Minibinder variants against a Weeksellaceae DUF4833 domain-containing protein

This site on a DUF4833 domain-containing protein from Weeksellaceae poses a problem of mixed chemistry. Aliphatic and aromatic side chains, spread over helix, strands and loops, lie among lysines, serines and exposed backbone. A binder has to cover the nonpolar surface while leaving polar groups with either a partner or access to water.

Target sequence: MKSIYLLPLILFSIFVQAQKGYPTPPTSTNRLFYIQHNESKNTFVYDAIFSTKEHLDEQNPVNIYRILYEANGEKKTLTAIQKKLAYGLKIKKKEKNVFLLTLVSYPSQQLILKLNAKKHPVVLTTVNGKEMTLNRVFLKKKSGTGGLSVKLDYILFHGTDKNGNSIQEKIIL

Starting design, a helical minibinder of 64 residues: MDLVEELAELPPETQAKIFAALELFSAEVFDELEEESKKAEEEGDEEELNKLIRKTKRKVKAAV

Modelled complex:
């Protein structure tokens, strides 16, 4: 098989998902979404955990880790502080293969983990009245601000709609 | 009450700001707190870990 036909298809998929200037985590069938922000390329990744081929792990259905792109691309777990204050989840099973995910610092933004029709794990959320299968969250602050003087700009939610079209919804902060 | 319960009582707009501030503090606050947090975890010092969590929470609430 000639590699030339495969290369354009792969590049198209990468470009559709990538944010300019930011890395895209390696592809995984268990990928739910990832979080990035404008101060670093380091990326927080949320992957589903299965106990069997067809069942999400009932005790711990989500693995959360960092990819340190600002260093050597090393993968690291979250610290206790990160789990409790920022990137961690509270998880409530609703039924088999359906979980309510609650970001510990953003409980009003409901996230639903479930399997789609092809049995792939997805996270559904609604932003600005638009439902999406979430794939990326991007946080923007005004450059040069931080600490007590931080000037927050927006949260950008990237996903796909019910028809599989890419959509973005922004929350102005 | 844990963080989720405390924040759920706030307006959704305020929750979004707190979420963004906490996630964006990693370069300035998390480096300092990461060392203290790791030491507290390794020593099993639950009181020190909770103290660090309260300190970080107060800093973020003041920033938003």
């Amino acid at each position: 098989m000639k590699s030339i036909y495969l290369l354009p298809l792969i590049l198209f998929s990468i470009f559709v998902q990538a944010q300019k200037g930011y890395p895209t985590p390696p592809t995984s069938t268990n990928r739910l979404f990832y979080i990035q922000h404008n101060e670093s390329k380091n990326t927080f990744v949320y992957d589903a955990i299965f106990s069997t081929k067809e069942h999400l792990d009932e005790q711990n259905p989500v693995n959360i880790y960092r990819i340190l792109y600002e260093a050597n691309g090393e993968k690291k777990t979250l610290t206790a502080i990160q789990k409790k204050l920022a990137y961690g989840l509270k998880i409530k099973k609703k039924e088999k293969n359906v979980f309510l995910l609650t970001l510990v610092s953003y409980p009003s933004q409901q996230l639903i983990l479930k399997l789609n029709a092809k049995k792939h794990p997805v996270v559904l959320t609604t932003v600005n009245g638009k439902e999406m299968t979430l794939n990326r969250v991007f946080l923007k602050k005004k450059s040069g601000t931080g600490g007590l003087s931080v000037k927050l700009d927006y949260i950008l939610f990237h996903g796909t709609d019910k028809n599989g079209n890419s959509i973005q919804e922004k929350i102005i902060l | 009450m844990d963080l989720v319960e405390e924040l759920a009582e706030l307006p959704p707009e305020t929750q979004a700001k707190i979420f963004a501030a906490l996630e964006l503090f990693s370069a300035e606050v998390f480096d300092e707190l990461e060392e203290e947090s790791k030491k507290a975890e390794e020593e099993g010092d639950e009181e020190e870990l909770n103290k660090l969590i309260r300190k970080t929470k107060r800093k973020v609430k003041a920033a938003v």

Nothing is measured in a lab: the structures are predicted, and every effect is judged by computation. Each candidate mutates the current lead, the best binder design so far.

Candidate 1. Bottom line on A20F with K57A: far poorer predicted binding. In the starting design, A20 in helix 2 rests against target L152, while K57 in helix 4 only grazes target L85. The variant cannot be placed reliably on the target. A phenyl ring may be too large for the alanine's space, but the mutations are not tested separately.

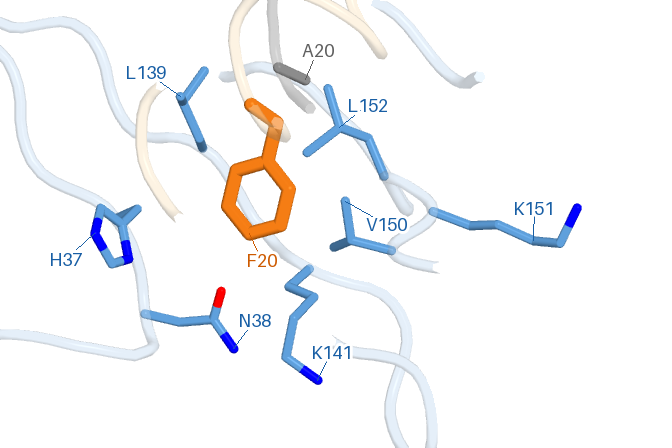
A20F near target H37, L139, K141 and L152, with the old side chain gray, the new one orange and target residues blue. Throughout, dashed lines are the polar contacts of just the one model drawn; only those that persist from model to model count as bonds in the text.

Candidate 2. Consequence of L7E: greatly weakened binding in the model. L7 in helix 1 lies against target S105 and P107, and with glutamate there is no convincing bound arrangement. The likely cost is putting a charge where leucine covers the nonpolar proline ring.

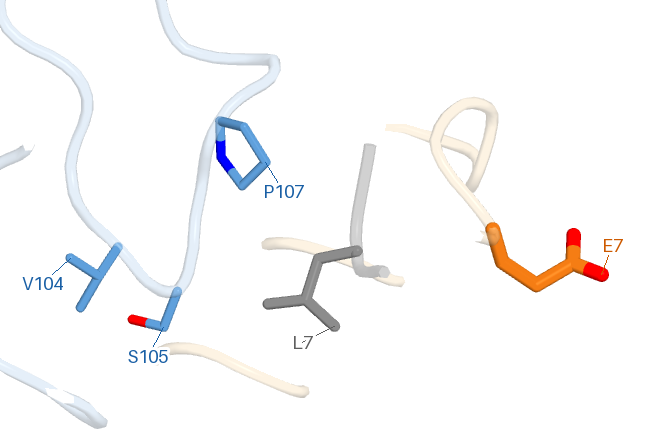
L7E, laid onto the earlier design's pose, with target V104, S105 and P107.

Candidate 3. Versus the current lead, the L24T and I53V variant is predicted to be much the stronger binder. Position 24 in helix 2 still meets target H37 and K141, and position 53 in helix 4 still meets target K84 and L85. Elsewhere, binder E46 gains a salt bridge to target K84 and binder F30 reaches target Y87, while binder E34 loses its bridge to target R66. The shorter side chains may let the helices settle better, though neither can be credited alone. Both are carried forward.

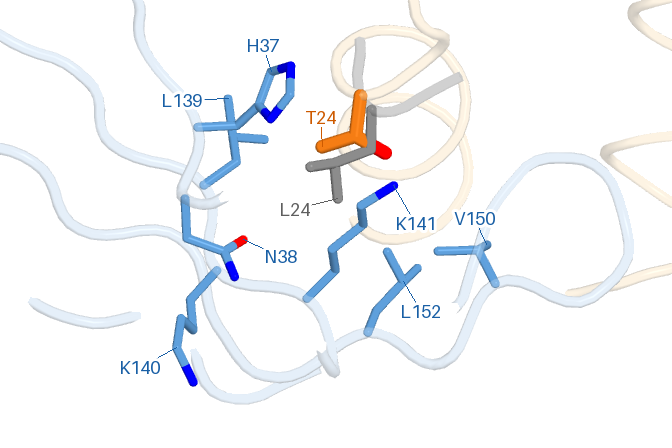
L24T with target H37, L139 and K141.

Candidate 4. With Q15S, the design is expected to bind the target far worse. Q15 in helix 2 lies along target Y106, P107 and S108, hydrogen bonding to the backbone and side chain of that serine. The variant yields no trustworthy complex. Serine is polar too, but probably too short to reach the same partners.

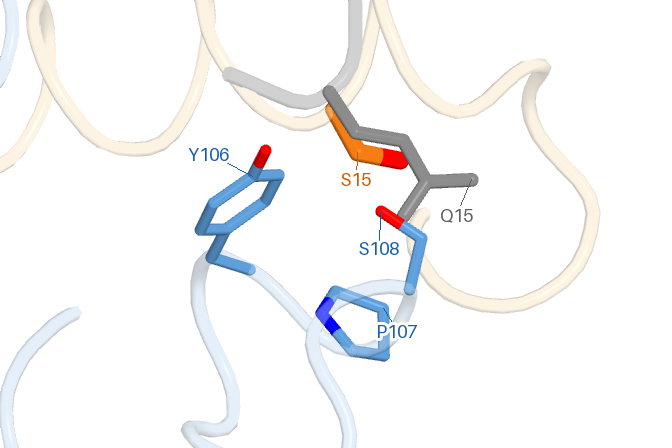
Q15S beside target Y106, P107 and S108.

Candidate 5. The effect of E23K on predicted binding is strongly negative. E23 in helix 2 contacts target A86, Y87 and L139, and its backbone hydrogen bonds to the tyrosine. With lysine, the binder's placement becomes uncertain. A long, positively charged side chain plausibly suits these largely nonpolar neighbors poorly.

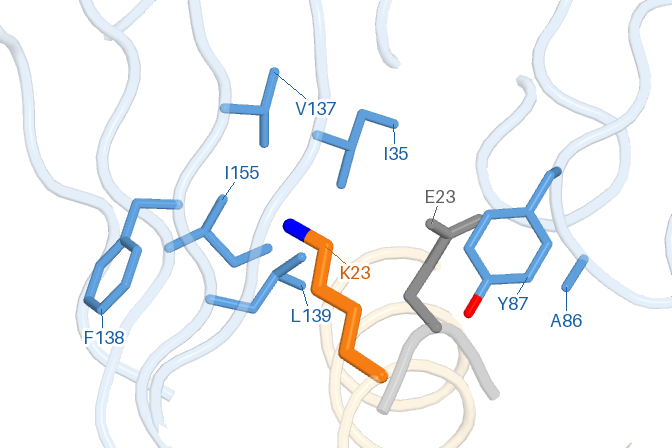
E23K, superposed on the earlier design's pose, with target A86, Y87 and L139.

Candidate 6. Bottom line on F19E with E46Y: much poorer modelled binding. F19 in helix 2 sits among target L103, S105, Y106, L139 and I155, while E46 in helix 4 pairs with target K84. No dependable complex emerges. Burying a carboxylate in the phenylalanine's hydrophobic pocket is chemically suspect, but E46Y also removes a salt bridge, and this candidate does not separate the effects.

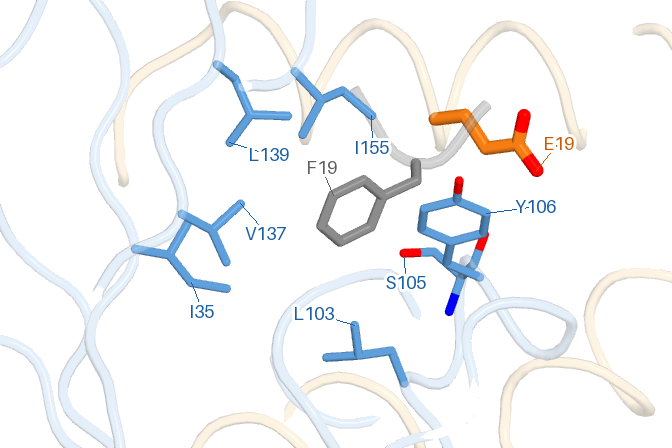
F19E, laid onto the earlier design's pose, among target L103, Y106, L139 and I155.

Candidate 7. Consequence of D2S: predicted binding is preserved. D2, in the binder's N-terminal loop, forms a salt bridge with target K90, whereas serine holds no lasting contact. The bridge may be worth little because water competes for both charges. The current lead stays.

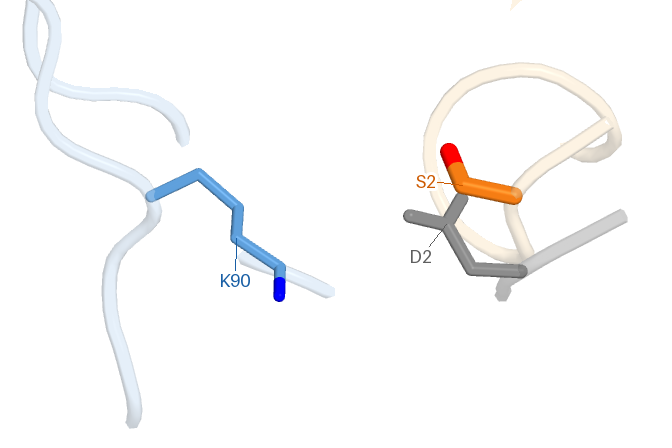
D2S and target K90.

Candidate 8. Versus the current lead, the A16W variant is computed to be by far the weaker binder. A16 in helix 2 sits against target Y106, and the tryptophan variant finds no well-defined fit. An indole in place of a methyl group probably holds the helix away from the target.

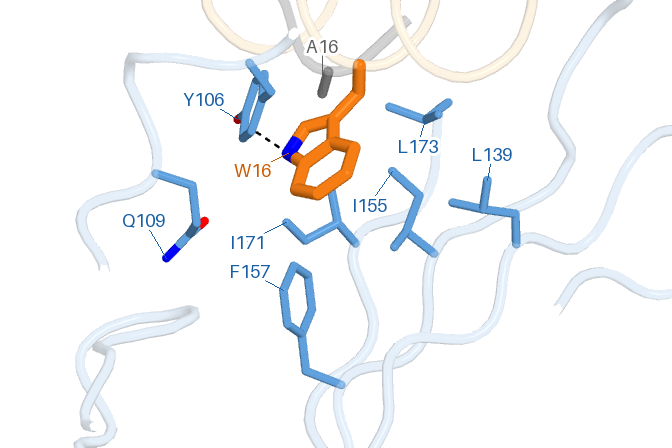
A16W with target Y106, I155, F157 and L173.

Candidate 9. With E23V, the design is predicted to bind the target far better. Valine keeps the contacts with target Y87 and L139 and the backbone hydrogen bond to the tyrosine, giving up target A86. Both glutamate and lysine fare much worse here, which suggests that the spot prefers a compact hydrophobic group that need not shed water from a charge. This becomes the current lead.

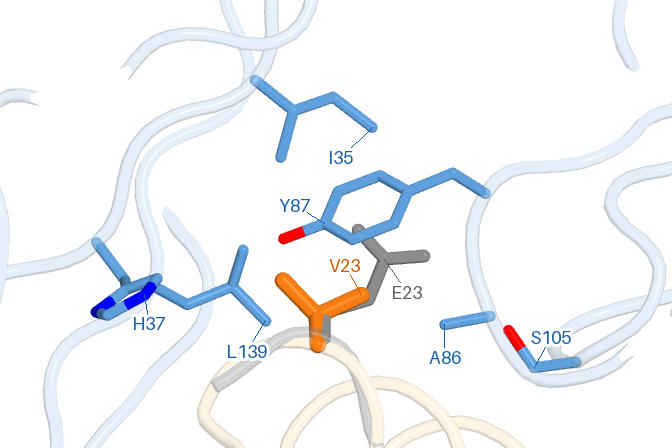
E23V with target I35, H37, Y87 and L139.

Candidate 10. The effect of K57R on computed binding is positive. K57 leans on target L85 and hydrogen bonds to the backbone of target V104, yet arginine only brushes those residues, so the local contacts do not explain the gain. Elsewhere, binder A21, F30 and L52 pick up target L152, Y87 and I81 respectively, while other packing is lost. R57 is kept.

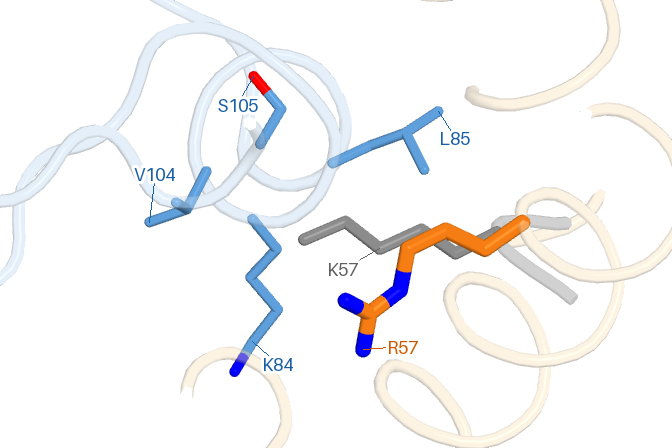
K57R near target K84, L85, V104 and S105.

Candidate 11. Bottom line on T24H, E34M and K59L: far poorer binding is predicted. H24 adds target L139 and K140 to its neighbors and hydrogen bonds to that leucine's backbone, but the bond from the T24 backbone to target K141 disappears. In helix 3, M34 gives up target T79 and hardly reaches target I81. Position 59 in helix 4 stays at the fringe of target L148. The blame cannot be assigned, and wider contact at position 24 is no guarantee of a better design.

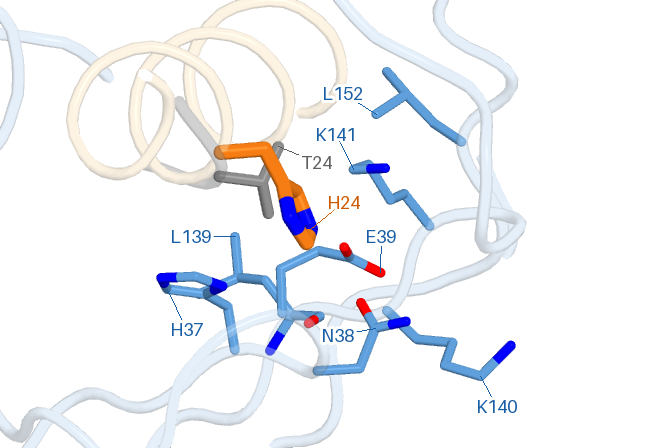
T24H with target H37, L139, K140 and K141.

Candidate 12. Consequence of D2N: essentially unchanged binding in the model. Neutral asparagine loses the salt bridge to target K90 and finds no steady replacement. This agrees with D2S in suggesting that the bridge is dispensable. The current lead retains D2.

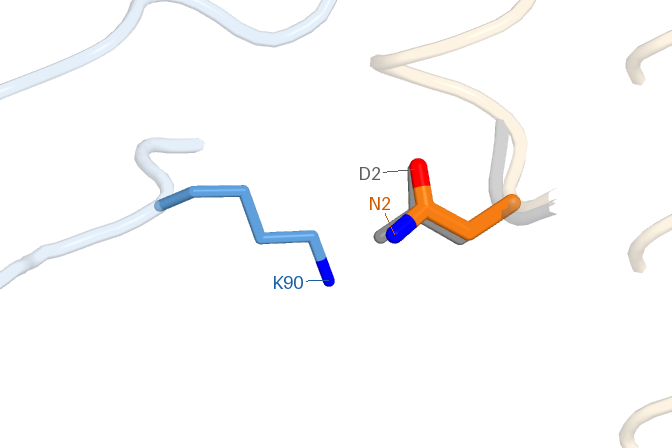
D2N and target K90.

Candidate 13. Versus the current lead, the F25M variant is predicted to be about an equally good binder. F25, in the loop after helix 2, rests on target L85, which methionine only skims. New contacts from binder F30 and S37 to target I81 may compensate, or the ring may simply contribute little. The mutation is not kept.

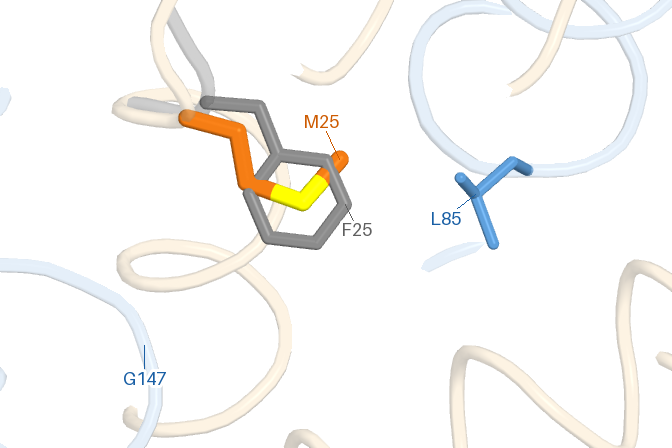
F25M with target L85 and G147.

Candidate 14. With L22I, F30W and N50D together, the design is expected to bind the target better. I22 in helix 2 keeps target L85 and adds target A86. In helix 3, F30 touches target Q82 and Y87, whereas the larger W30 spreads across target I81, Q82, L85 and A86. In helix 4, D50 turns a hydrogen bond with target K84 into a salt bridge. Binder V23 loses its hydrogen bond to target Y87 but gains target H37. Fuller coverage of the target helix and charge pairing could both help, though their shares are unknown. All three mutations enter the current lead.

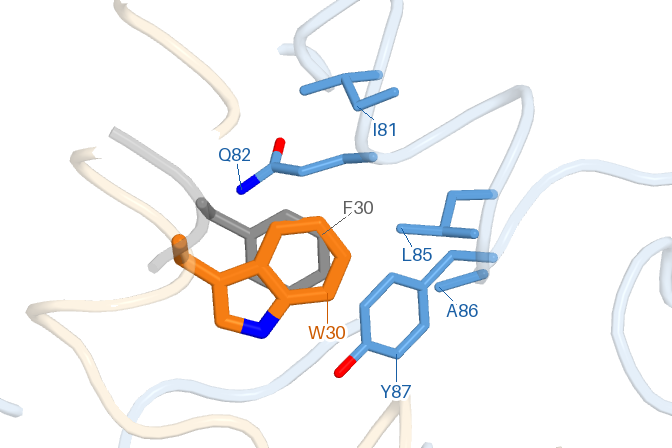
F30W with target I81, Q82, L85, A86 and Y87.

Candidate 15. The effect of E46L on predicted binding is neutral. The salt bridge to target K84 gives way to a glancing contact. Binder D50 also pairs with that lysine, which may make the glutamate redundant. The current lead is unchanged.

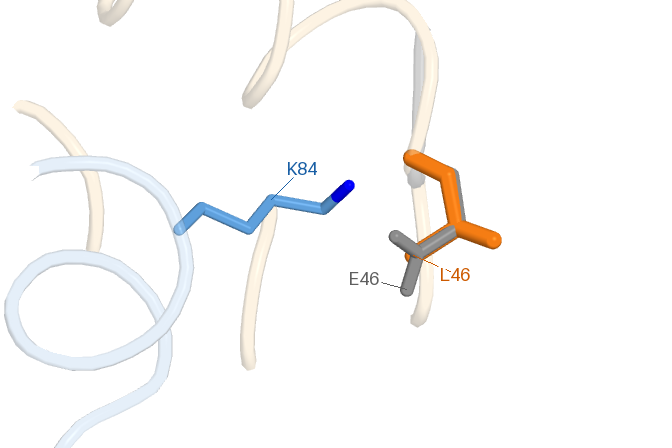
E46L and target K84.

Candidate 16. Bottom line on P12E: modelled binding is about the same. Proline and glutamate, early in helix 2, each lie against target S108. The position probably has enough access to water to tolerate a charge. P12 stays.

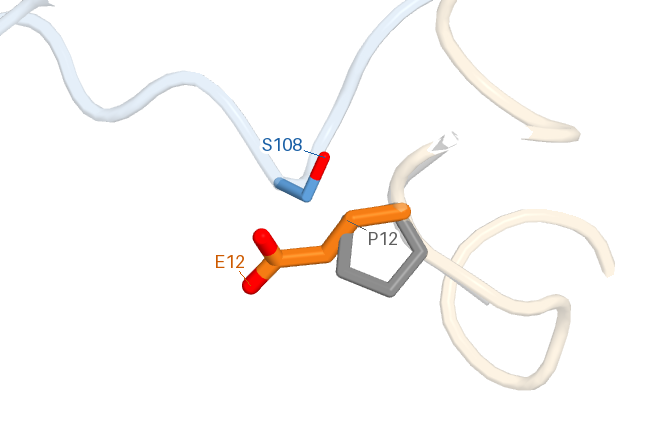
P12E beside target S108.

Candidate 17. Consequence of A8I with L33W: weakened binding, by prediction. Position 8 in helix 1 contacts target P107 before and after. In helix 3, L33 sits against target I81, but tryptophan scarcely meets it. Binder L52 also loses that isoleucine, and binder F19 loses target V137, despite some new packing elsewhere. Added bulk at either position may shift the helices. Neither mutation is kept.

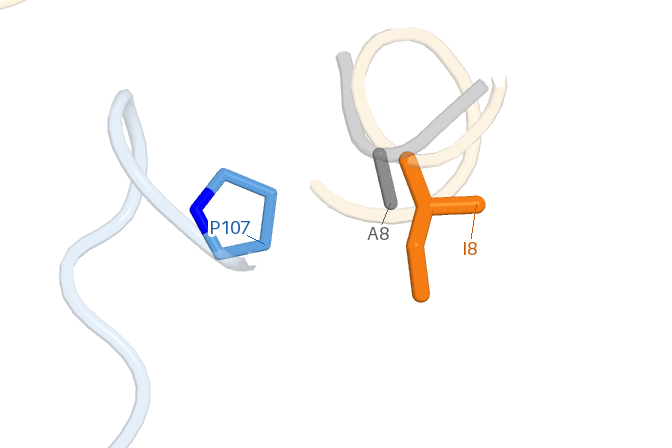
A8I beside target P107.

The best design overall is candidate 14, which carries L22I, E23V, L24T, F30W, N50D, I53V and K57R. Its interface is modelled with confidence, and it is predicted to bind far better than the start.

Final sequence: MDLVEELAELPPETQAKIFAAIVTFSAEVWDELEEESKKAEEEGDEEELDKLVRKTRRKVKAAV

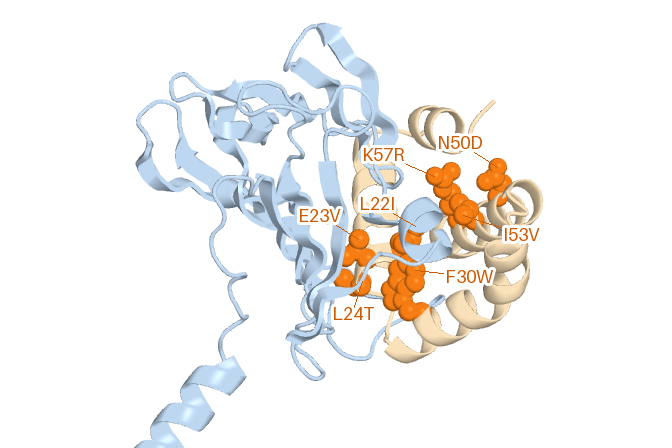
The whole final complex, with the target pale blue, the binder pale orange and side chains that differ from the start as orange spheres.

The predictions favor a binder anchored by helix 2. They point to a long hydrogen-bonding side chain at 15 for target S108, a small one at 16 against target Y106, and a compact nonpolar one at 23 beside target Y87 and L139. Leucine at 7 supports this by covering target P107, and arginine is preferred to lysine at 57, where in the final model it hydrogen bonds to the backbone of target V104.

On the less direct evidence of combined mutations, they also favor an aromatic ring at 19, a small residue at 20 and threonine at 24, with I22, W30 and V53 covering the target helix around L85 and an acidic residue near target K84. Binder positions 2, 12, 25 and 46 each tolerate the single substitutions tried. The changes to avoid, by these predictions, are charge at 7, 23 and probably 19, a shortened side chain at 15, and large rings at 16 and possibly 20 and 33.